# Fitting an antibody Fv to a bacterial VOC family protein

How can antibody loops grip a surface that mixes backbone hydrogen-bonding groups, oily side chains and charges of both signs? That is the problem posed by this site on a bacterial VOC family protein. All structures and all changes in binding described here come from computation, not from experiment.

Target sequence: MFDNRKRYLKRGDTMLKSTVPYLFFNGQCKDALAFYSKVLNGEIKDTMTYGEANESVADDPNRIIHAQLEVDGNLFMLSDIPKDDDTMLQDRNVYICFRI

Starting design: VH: QVQLVQSGAEVKKPGSSVKVSCKASGGTFSDVTVGWVRQAPGQGLEWVGSVFEFFRIANYARKFQGRVTITADKSSNIAYMELTSLRFEDTAVYYCARVGLSVSGGVIIVTNPDDHVWGQGTTVTVSS VL: QSALTQPPSASGSPGQSVTISCTGTYNPVLKYGFVSWYQQHAGKVPKLMIFEDDERPSGVPDRFSGSKSGNTASLTVSGLQAEDEADYYCSSALHIFRALVFGGGTKLTVL

In silico complex, binder last:
């Protein structure tokens, strides 16, 4: 069987622009940022809460909708899921974000 | 290629409800965000809400909170927007849209333009 | 309050270039978001002209270009033609949980 994923990922006229790990938390993103920044000597680039983004989907507006951590030029993205639901992260809480 | 076909025009009285459907062919709603956008006569585009079925999350614009429900039925590949307590100001064309960001397995892809697809629009007229 | 601000109108003569701006109300709305631009002729559905800040879909002429710097995105239409007369909307979607937001639209007139 022909691998259709290779056809969808075929090289167009542009190269892969970025790959960035994206970590999801259930309300602990702020604490995780502080911990990883300390342990890895990283720099917290930006943070934004659901409240600051004017997004009402989150149960707690202080949850982090998006944050970035930079470690020696390596970028990581982090966020809290908007609702307190551990089942959403049970199987996977790390994704790889490709920008093509 | 994915196509989105919406249900037909509706004429409704104030205080009633409308439920607009959006059927996808050539793709599914489970892996992408499905958005609903409206346009009142002579006005700009206004986001109503979205559902991201993969994460079981619906997000609604503040002005529609409490009056709108957006769902997607995986088995039929149809998304719905229901707006209740209709007002004259709700008269608009309502569009469904697939917005090109996808999640599959442990991968998020910021995707190619072929995933940016809009339905033909459904005119909802609120009139007494 | 809108999350994205566009000028309400813009104009140019055939052959000229016009730039339409889109500025986020909340930093970092556009800084970390992916900006799209839509063209809408009267009575038609919006058409995607630019995605991911600066990419063109197949079939969109290369005289349409997008850029983003910080919290401001721009759509530039060069070599203006009469058919470019339309409404143009910027939009942003950053995060898989984030709302899709639109600017108020810019009416482009070709003189």
């Amino acid at each position: 069987m022909f691998d259709n994923r290779k056809r969808y990922l075929k090289r167009g006229d542009t190269m892969l622009k970025s790959t960035v790990p994206y970590l999801f938390f259930n309300g602990q993103c702020k604490d995780a940022l502080a911990f990883y920044s300390k342990v890895l000597n990283g720099e917290i680039k930006d943070t934004m809460t659901y409240g600051e983004a004017n997004e009402s989907v989150a149960d707690d507006p202080n949850r982090i909708i998006h944050a970035q951590l930079e470690v020696d030029g390596n970028l990581f993205m982090l966020s809290d899921i908007p609702k307190d639901d551990d089942t959403m992260l049970q199987d996977r809480n790390v994704y790889i974000c490709f920008r093509i | 290629q994915v196509q989105l076909v919406q249900s037909g025009a509706e004429v409704k009285k104030p205080g009633s409800s409308v439920k607009v459907s959006c059927k996808a062919s050539g793709g599914t709603f489970s892996d992408v965000t499905v958005g609903w956008v409206r346009q009142a006569p002579g006005q700009g585009l206004e986001w109503v809400g979205s559902v991201f079925e993969f994460f079981r999350i619906a997000n609604y614009a503040r002005k529609f909170q409490g009056r709108v429900t957006i769902t997607a039925d995986k088995s039929s590949n149809i998304a719905y927007m229901e707006l209740t307590s209709l007002r004259f100001e709700d008269t608009a064309v309502y569009y469904c849209a697939r917005v090109g960001l996808s999640v599959s397995g442990g991968v998020i892809i910021v995707t190619n333009p072929d995933d940016h697809v809009w339905g033909q629009g459904t005119t909802v007229t609120v009139s007494s | 309050q809108s999350a994205l601000t566009q000028p309400p109108s813009a104009s140019g003569s055939p052959g000229q270039s016009v730039t339409i701006s889109c500025t986020g109300t909340y930093n970092p709305v556009l800084k970390y978001g992916f900006v799209s631009w839509y063209q809408q002729h009267a009575g038609k559905v919006p058409k995607l002209m630019i995605f991911e800040d600066d990419e063109r879909p197949s079939g969109v002429p290369d005289r349409f270009s997008g850029s983003k710097s910080g919290n401001t995105a721009s759509l530039t239409v060069s070599g203006l033609q009469a058919e470019d007369e339309a409404d143009y909307y910027c939009s942003s979607a950053l995060h898989i949980f984030r709302a899709l937001v639109f600017g108020g639209g810019t009416k482009l007139t070709v003189l």

Numbering runs sequentially along each chain. Binder residues are marked VH or VL, and unmarked residues belong to the target. Each trial is compared with the reference, the best design so far, which is initially the starting design.

## The CDR-H3 strand and the light-chain loops

Problem 1. VH Gly106 in CDR-H3 pairs its backbone with target Ile96. VL Tyr32 in CDR-L1 lies against Asp46 and Gln68, and VL Arg98 in CDR-L3 against Ile65. What does VH Gly106Tyr + VL Tyr32Lys + VL Arg98His do?

Solution. It scores about level with the reference and is not kept. The tyrosine preserves the pairing and reaches Arg92. The lysine touches Asp46 and Met48 and hydrogen-bonds to the Thr47 backbone, while the histidine adds a hydrogen bond to Glu55. New contacts need not bring a net gain.

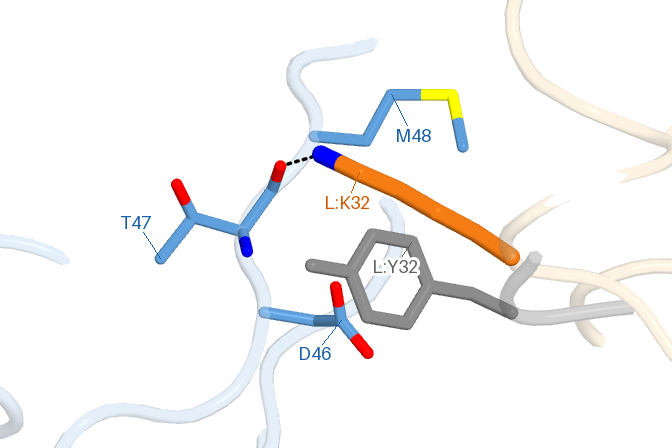
VL Tyr32Lys near Asp46, Thr47 and Met48, with the old binder laid onto the new pose, the old side chain gray, the new one orange and the target blue. The close-ups each come from a single predicted structure, whose polar contacts are dashed; only those that persist from model to model count as bonds in the text.

Problem 2. In CDR-H3, the VH Gly105 backbone hydrogen-bonds to Arg92. VH Ile108 pairs with Ile96 and Phe98 while touching Phe24, Tyr95 and Cys97, and VH Ile109 rests on Ile100. How does VH Gly105Asp + VH Ile108Lys + VH Ile109Thr fare?

Solution. The variant scores below the reference, and no reliable pose emerges. Placing charged and polar groups along a hydrophobic strand is a plausible cause, though no single substitution can be blamed.

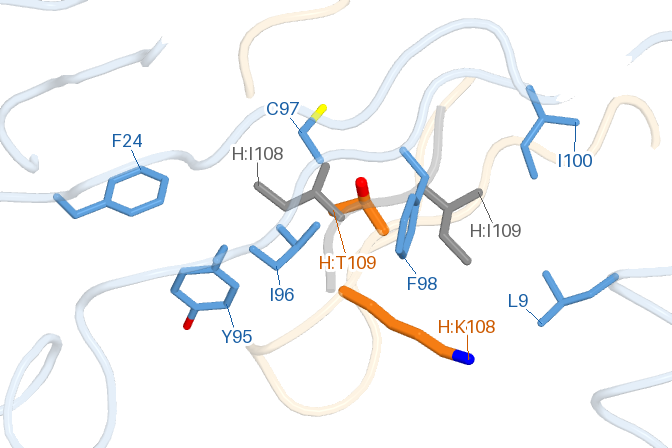
VH Ile108Lys + VH Ile109Thr near Phe24, Tyr95, Cys97 and Ile100, with the variant laid onto the earlier design's pose.

Problem 3. VH Ile109 touches Ile100 and sits between two residues that pair with the target backbone. What follows from VH Ile109Pro alone?

Solution. This too scores below the reference, with its placement uncertain. Proline lacks an amide hydrogen and constrains the backbone, so it probably distorts the strand as well as giving up isoleucine's packing.

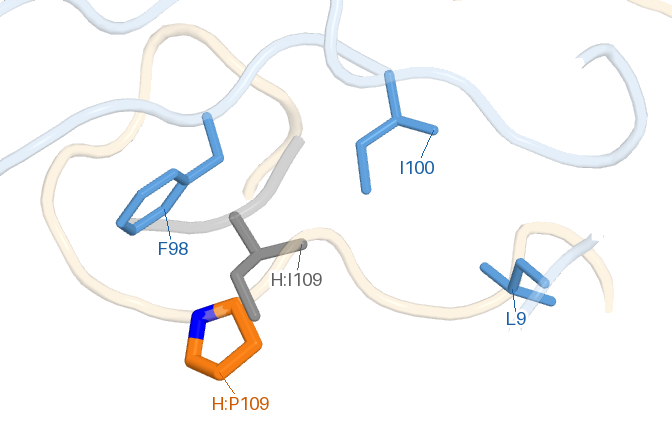
VH Ile109Pro beside Leu9, Phe98 and Ile100.

Problem 4. VL Arg98 leans on Ile65. What happens with VL Arg98Tyr?

Solution. It scores roughly even with the reference, which stays. Tyrosine keeps the Ile65 contact, and VH Phe55 gains one with Tyr95. Since histidine also passed in trial 1, the positive charge seems dispensable here.

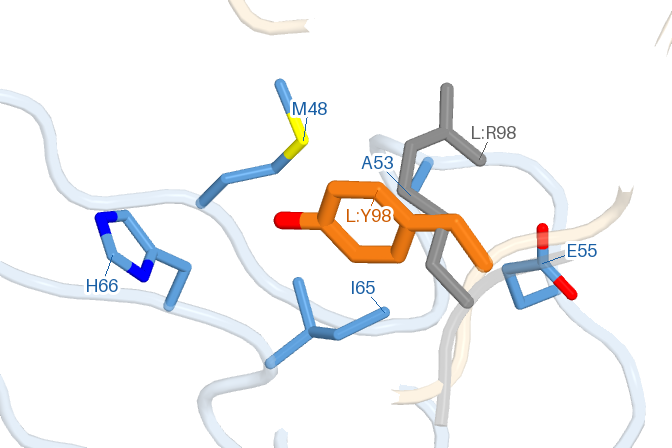
VL Arg98Tyr near Glu55, Ile65 and His66.

## Around target Tyr22 and Cys97

Problem 5. VH Phe55 in CDR-H2 touches Met88, and VH Thr111 in CDR-H3 has no stable contact. VL His95 in CDR-L3 sits against Tyr22 and hydrogen-bonds to it, to Ser79 and to the Ile65 backbone. What comes of VH Phe55Leu + VH Thr111Asp + VL His95Tyr?

Solution. The trio scores above the reference and replaces it. The leucine only grazes Ile81 and Met88, and the aspartate grazes Ile100. The tyrosine packs against His66 without the histidine's hydrogen bonds. These contacts do not explain the gain, and the credit cannot be divided.

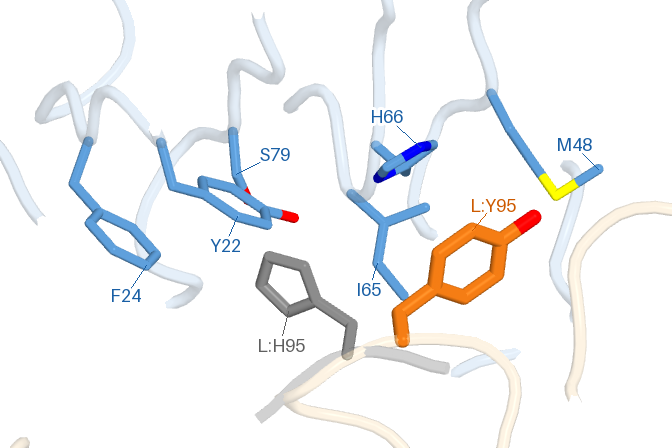
VL His95Tyr among Tyr22, Ile65, His66 and Ser79.

Problem 6. VH Val110 in CDR-H3 pairs its backbone with Phe98. Does VH Val110Ile change anything?

Solution. It scores above the reference and is carried forward. Isoleucine retains that pairing, adds backbone bonding to Ile100 and touches Cys97. Elsewhere, VL Asn27 meets target Glu52. The extra carbon likely improves the fit while preserving the beta-branched shape that suits a strand.

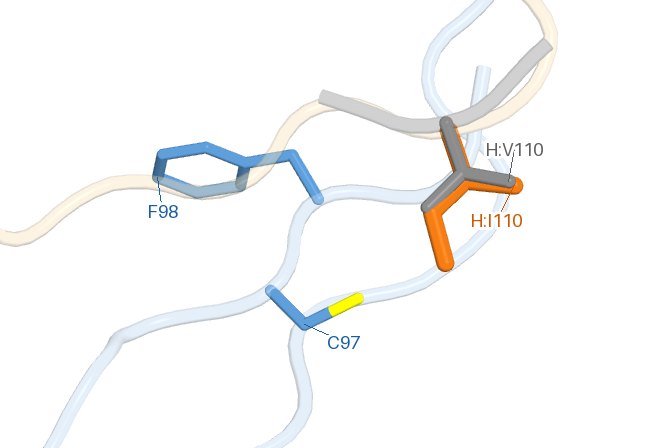
VH Val110Ile beside Cys97 and Phe98.

Problem 7. VH Gly106 pairs with Ile96, VH Ile110 has the contacts just described, and VL Lys31 in CDR-L1 forms a salt bridge with Asp46. Where does VH Gly106Met + VH Ile110Trp + VL Lys31Met land?

Solution. It scores far below the reference. VH Met106 keeps its pairing and touches Arg92, Val94 and Tyr95, but the tryptophan loses Cys97 and Ile100, and the salt bridge disappears. An oversized ring and the lost charge pair are both plausible causes.

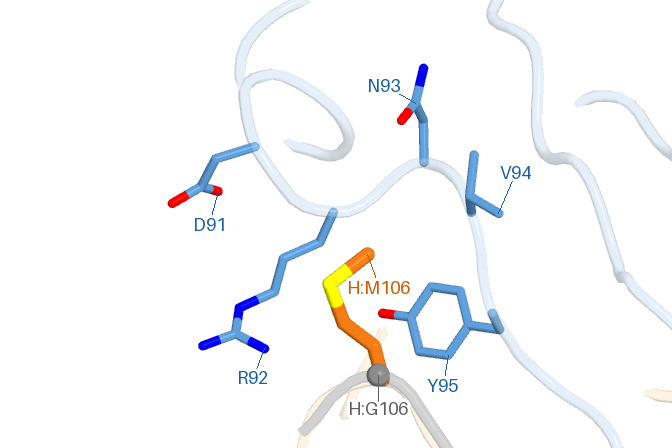
VH Gly106Met near Arg92, Val94 and Tyr95.

Problem 8. VL Ile96 in CDR-L3 nestles against Tyr22 and Phe24. What is the effect of VL Ile96Gly?

Solution. The design scores below the reference. Glycine hardly reaches Tyr22, the binder shifts, and VL Phe34 leaves Arg99. The two aromatic rings appear to need a hydrophobic partner, and glycine may also loosen the loop.

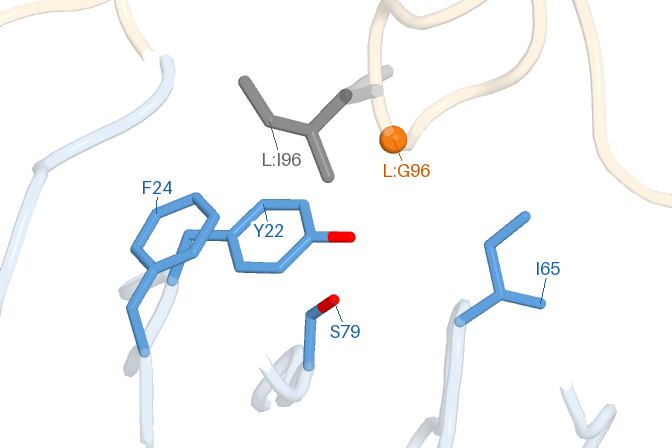
VL Ile96Gly near Tyr22 and Phe24.

## CDR-L3 and the rim near Arg99

Problem 9. VL Ala93 in CDR-L3 makes no lasting contact with the target. Can VL Ala93Ser matter?

Solution. It scores above the reference and is adopted. Serine has no steady target contact either, while VH Asn59 loses Val57 and VL Asn27 loses target Glu52. The contacts offer no explanation, although an effect on loop shape is conceivable.

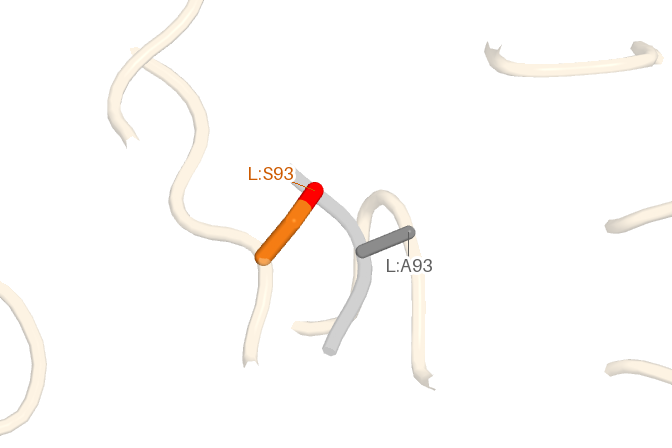
VL Ala93Ser, with no target residue close enough to be drawn.

Problem 10. VL Phe34 in CDR-L1 lies against Arg99. What does the added hydroxyl of VL Phe34Tyr do?

Solution. The variant scores far below the reference. Tyrosine keeps the packing and even hydrogen-bonds to Arg99, but the pose moves, and VH contacts with Tyr95, Glu55 and Ser56 are lost. Making room for the hydroxyl may cost more than its bond returns.

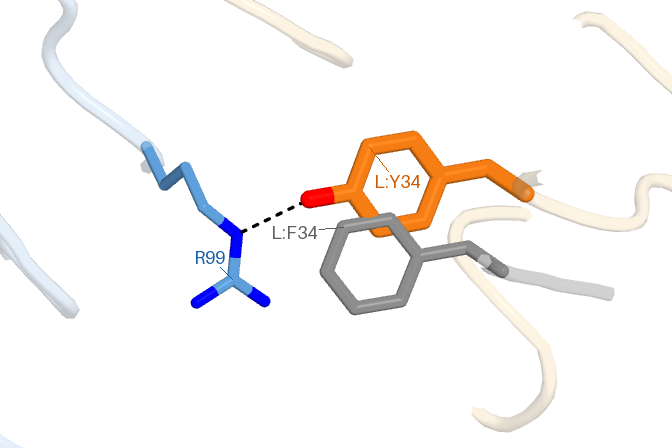
VL Phe34Tyr beside Arg99.

Problem 11. VH Phe54 in CDR-H2 touches Tyr95, VH Gly106 pairs with Ile96, and VL Ala99 in CDR-L3 now has no stable contact. How does VH Phe54Thr + VH Gly106Ala + VL Ala99Phe compare?

Solution. The combination scores above the reference and takes its place. The alanine keeps the pairing and touches Arg92, the threonine merely brushes Tyr95, and the phenylalanine finds no steady partner. VH Ile57 gains Phe24, VH Trp47 gains Ser56, and the backbone bond of VH Tyr60 moves from Ser56 to Val57. This resettling may help, but no substitution is isolated.

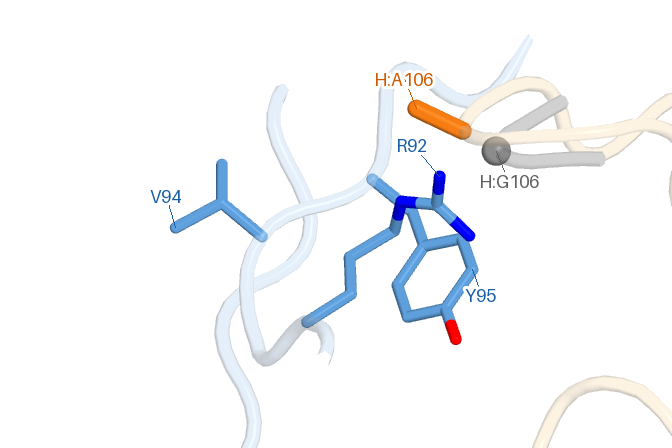
VH Gly106Ala near Arg92, Val94 and Tyr95.

Problem 12. VH Ala106 touches Arg92 and pairs with Ile96, and VL Asn27 in CDR-L1 hydrogen-bonds to the Ala53 backbone. VL Tyr95 now sits among Tyr22, His66, Met77, Cys97 and Arg99. What results from VH Ala106Asp + VL Asn27Thr + VL Tyr95Asp?

Solution. It scores far below the reference, in a shifted pose. VH Asp106 keeps its contacts, but the threonine lets go of the target, and VL Asp95 has only a hydrogen bond to Tyr22. Swapping a well-packed ring for a small charged group is a likely contributor.

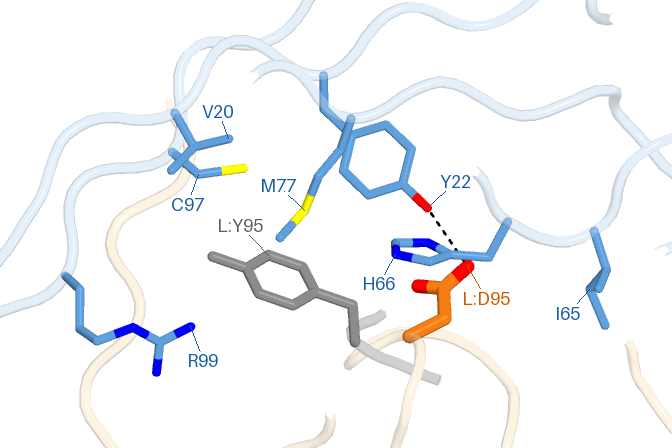
VL Tyr95Asp among Tyr22, His66, Met77, Cys97 and Arg99.

Problem 13. VL Glu52 in CDR-L2 lies against Arg99 and forms salt bridges with it and Lys17. How does VL Glu52Ile perform?

Solution. This single substitution scores far below the reference. Isoleucine still touches Arg99, but both bridges vanish, as does the one between VH Arg56 and Asp91. Packing alone apparently cannot replace a negative charge beside two basic residues.

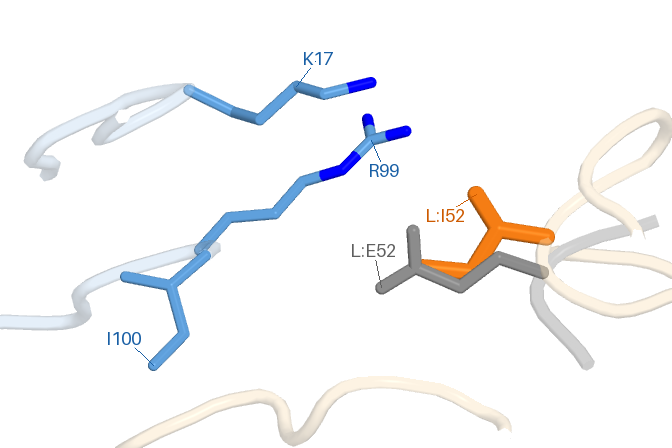
VL Glu52Ile near Lys17 and Arg99.

## The Phe24 patch and the neighbouring strands

Problem 14. VH Ile57 in CDR-H2 covers Phe24, Ile81 and Pro82. VH Val107 in CDR-H3 touches Phe98, and VL Phe34 touches Arg99. What happens with VH Ile57Arg + VH Val107Thr + VL Phe34Gly?

Solution. The design scores far below the reference, and the binder moves. Arginine trades Phe24 and Ile81 for Met88 while keeping Pro82. Threonine holds on to Phe98, but glycine loses Arg99. Both the charge on an oily patch and the missing ring could be responsible.

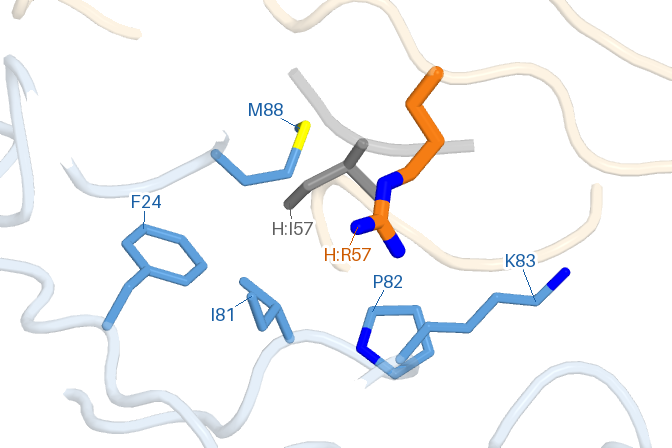
VH Ile57Arg near Phe24, Ile81, Pro82 and Met88.

Problem 15. Starting again from VH Ile57 on Phe24, Ile81 and Pro82, what does VH Ile57Phe do?

Solution. It scores on a par with the reference and is not retained. The ring keeps those partners and adds Met88. The patch seems to accept either hydrophobic shape without rewarding extra size.

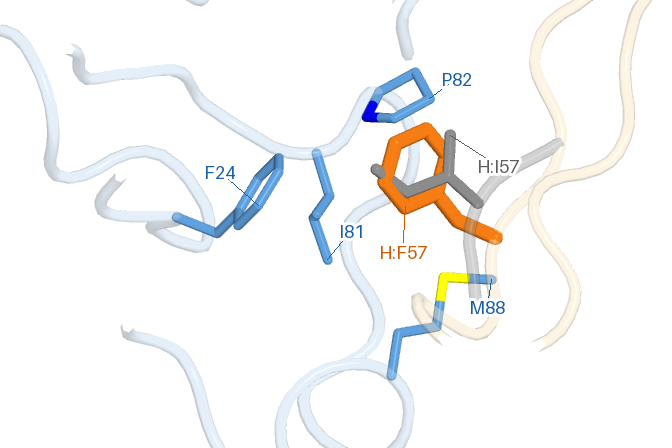
VH Ile57Phe against Phe24, Ile81, Pro82 and Met88.

Problem 16. VH Ile108 touches Tyr95 and Cys97 while pairing with Ile96 and Phe98. In CDR-L3, VL Leu94 contacts Met48, Ile65 and His66, and VL Tyr95 occupies its site between Tyr22 and Arg99. How does VH Ile108Trp + VL Leu94Tyr + VL Tyr95Ile fare?

Solution. It scores far below the reference. Tryptophan keeps the strand contacts and adds Tyr22 and Phe24, but the pose shifts. VL Tyr94 exchanges its packing for a hydrogen bond to Glu55, and VL Ile95 touches only Ile65. The tryptophan may crowd CDR-L3, or the two VL substitutions may spoil the fit themselves.

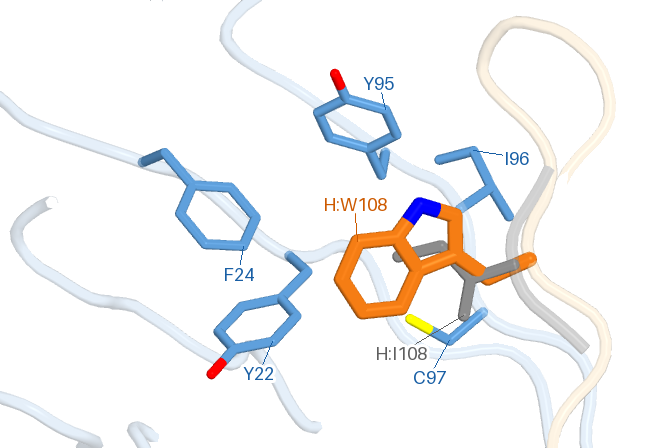
VH Ile108Trp among Tyr22, Phe24, Tyr95 and Cys97.

Problem 17. VH Ser104 in CDR-H3 has no stable contact, VH Ile109 rests on Ile100, and VL Leu94 touches Met48, Ile65 and His66. What comes of VH Ser104Gln + VH Ile109Ser + VL Leu94Ser?

Solution. The variant scores far below the reference. The glutamine and VL Ser94 find no steady partner, and VH Ser109 only skims Tyr8 and Phe98. New hydrogen bonds from VL Arg98 to Tyr50 and Ser79 do not rescue it, probably because hydrophobic packing is lost in two places.

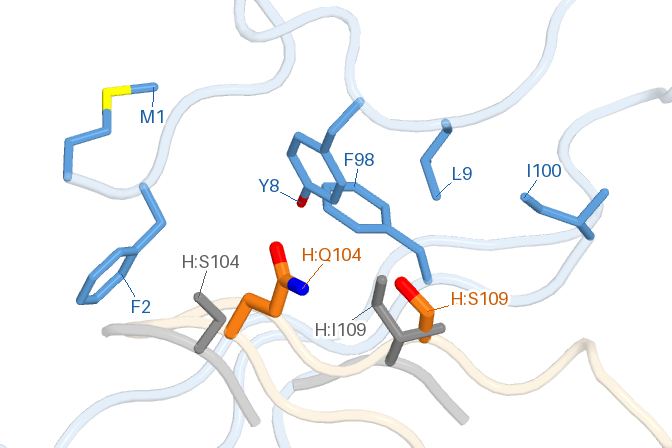
VH Ile109Ser + VH Ser104Gln, with Tyr8, Phe98 and Ile100 among the target residues drawn.

## What this target wants from a binder

The best design comes from trial 11. It scores far above the start, and its interface is predicted with confidence. It carries VH Phe54Thr + Phe55Leu + Gly106Ala + Val110Ile + Thr111Asp and VL Ala93Ser + His95Tyr + Ala99Phe.

Final design: VH: QVQLVQSGAEVKKPGSSVKVSCKASGGTFSDVTVGWVRQAPGQGLEWVGSVFETLRIANYARKFQGRVTITADKSSNIAYMELTSLRFEDTAVYYCARVGLSVSGAVIIIDNPDDHVWGQGTTVTVSS VL: QSALTQPPSASGSPGQSVTISCTGTYNPVLKYGFVSWYQQHAGKVPKLMIFEDDERPSGVPDRFSGSKSGNTASLTVSGLQAEDEADYYCSSSLYIFRFLVFGGGTKLTVL

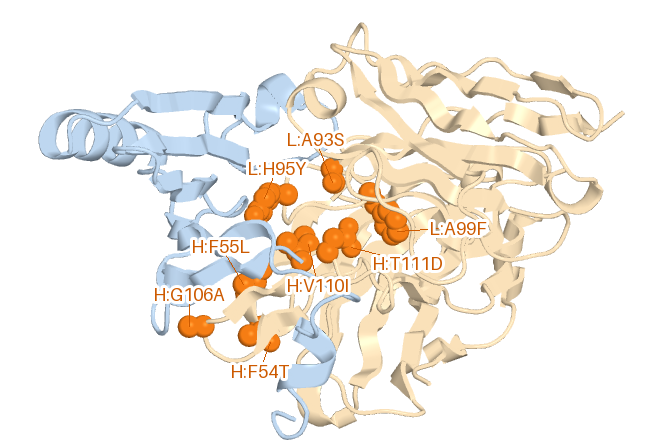
The whole final complex, with the target pale blue, the binder pale orange and the side chains that differ from the start as orange spheres.

The predictions favor a CDR-H3 strand that pairs with target Ile96, Phe98 and Ile100, with isoleucine at VH 108, 109 and 110. Of these, only VH 110 shows an isolated gain, while the other two are supported by the poorer results of variants that replace them.

Around that strand, they favor VL Leu94 against Met48, Ile65 and His66, VL Tyr95 between Tyr22 and Arg99, VL Ile96 on Tyr22 and Phe24, and isoleucine or phenylalanine at VH 57. At the basic rim, they favor VL Glu52 facing Lys17 and Arg99, with phenylalanine at VL 34. VL 98 appears tolerant, and serine at VL 93 helps for no visible reason.

The predictions argue against proline in the paired strand, stripping VL Ile96 to glycine, removing the charge of VL Glu52, and adding a hydroxyl to VL Phe34. Less certainly, since the evidence comes from combined substitutions, they disfavor tryptophan in the strand and polar or charged residues at the hydrophobic contacts.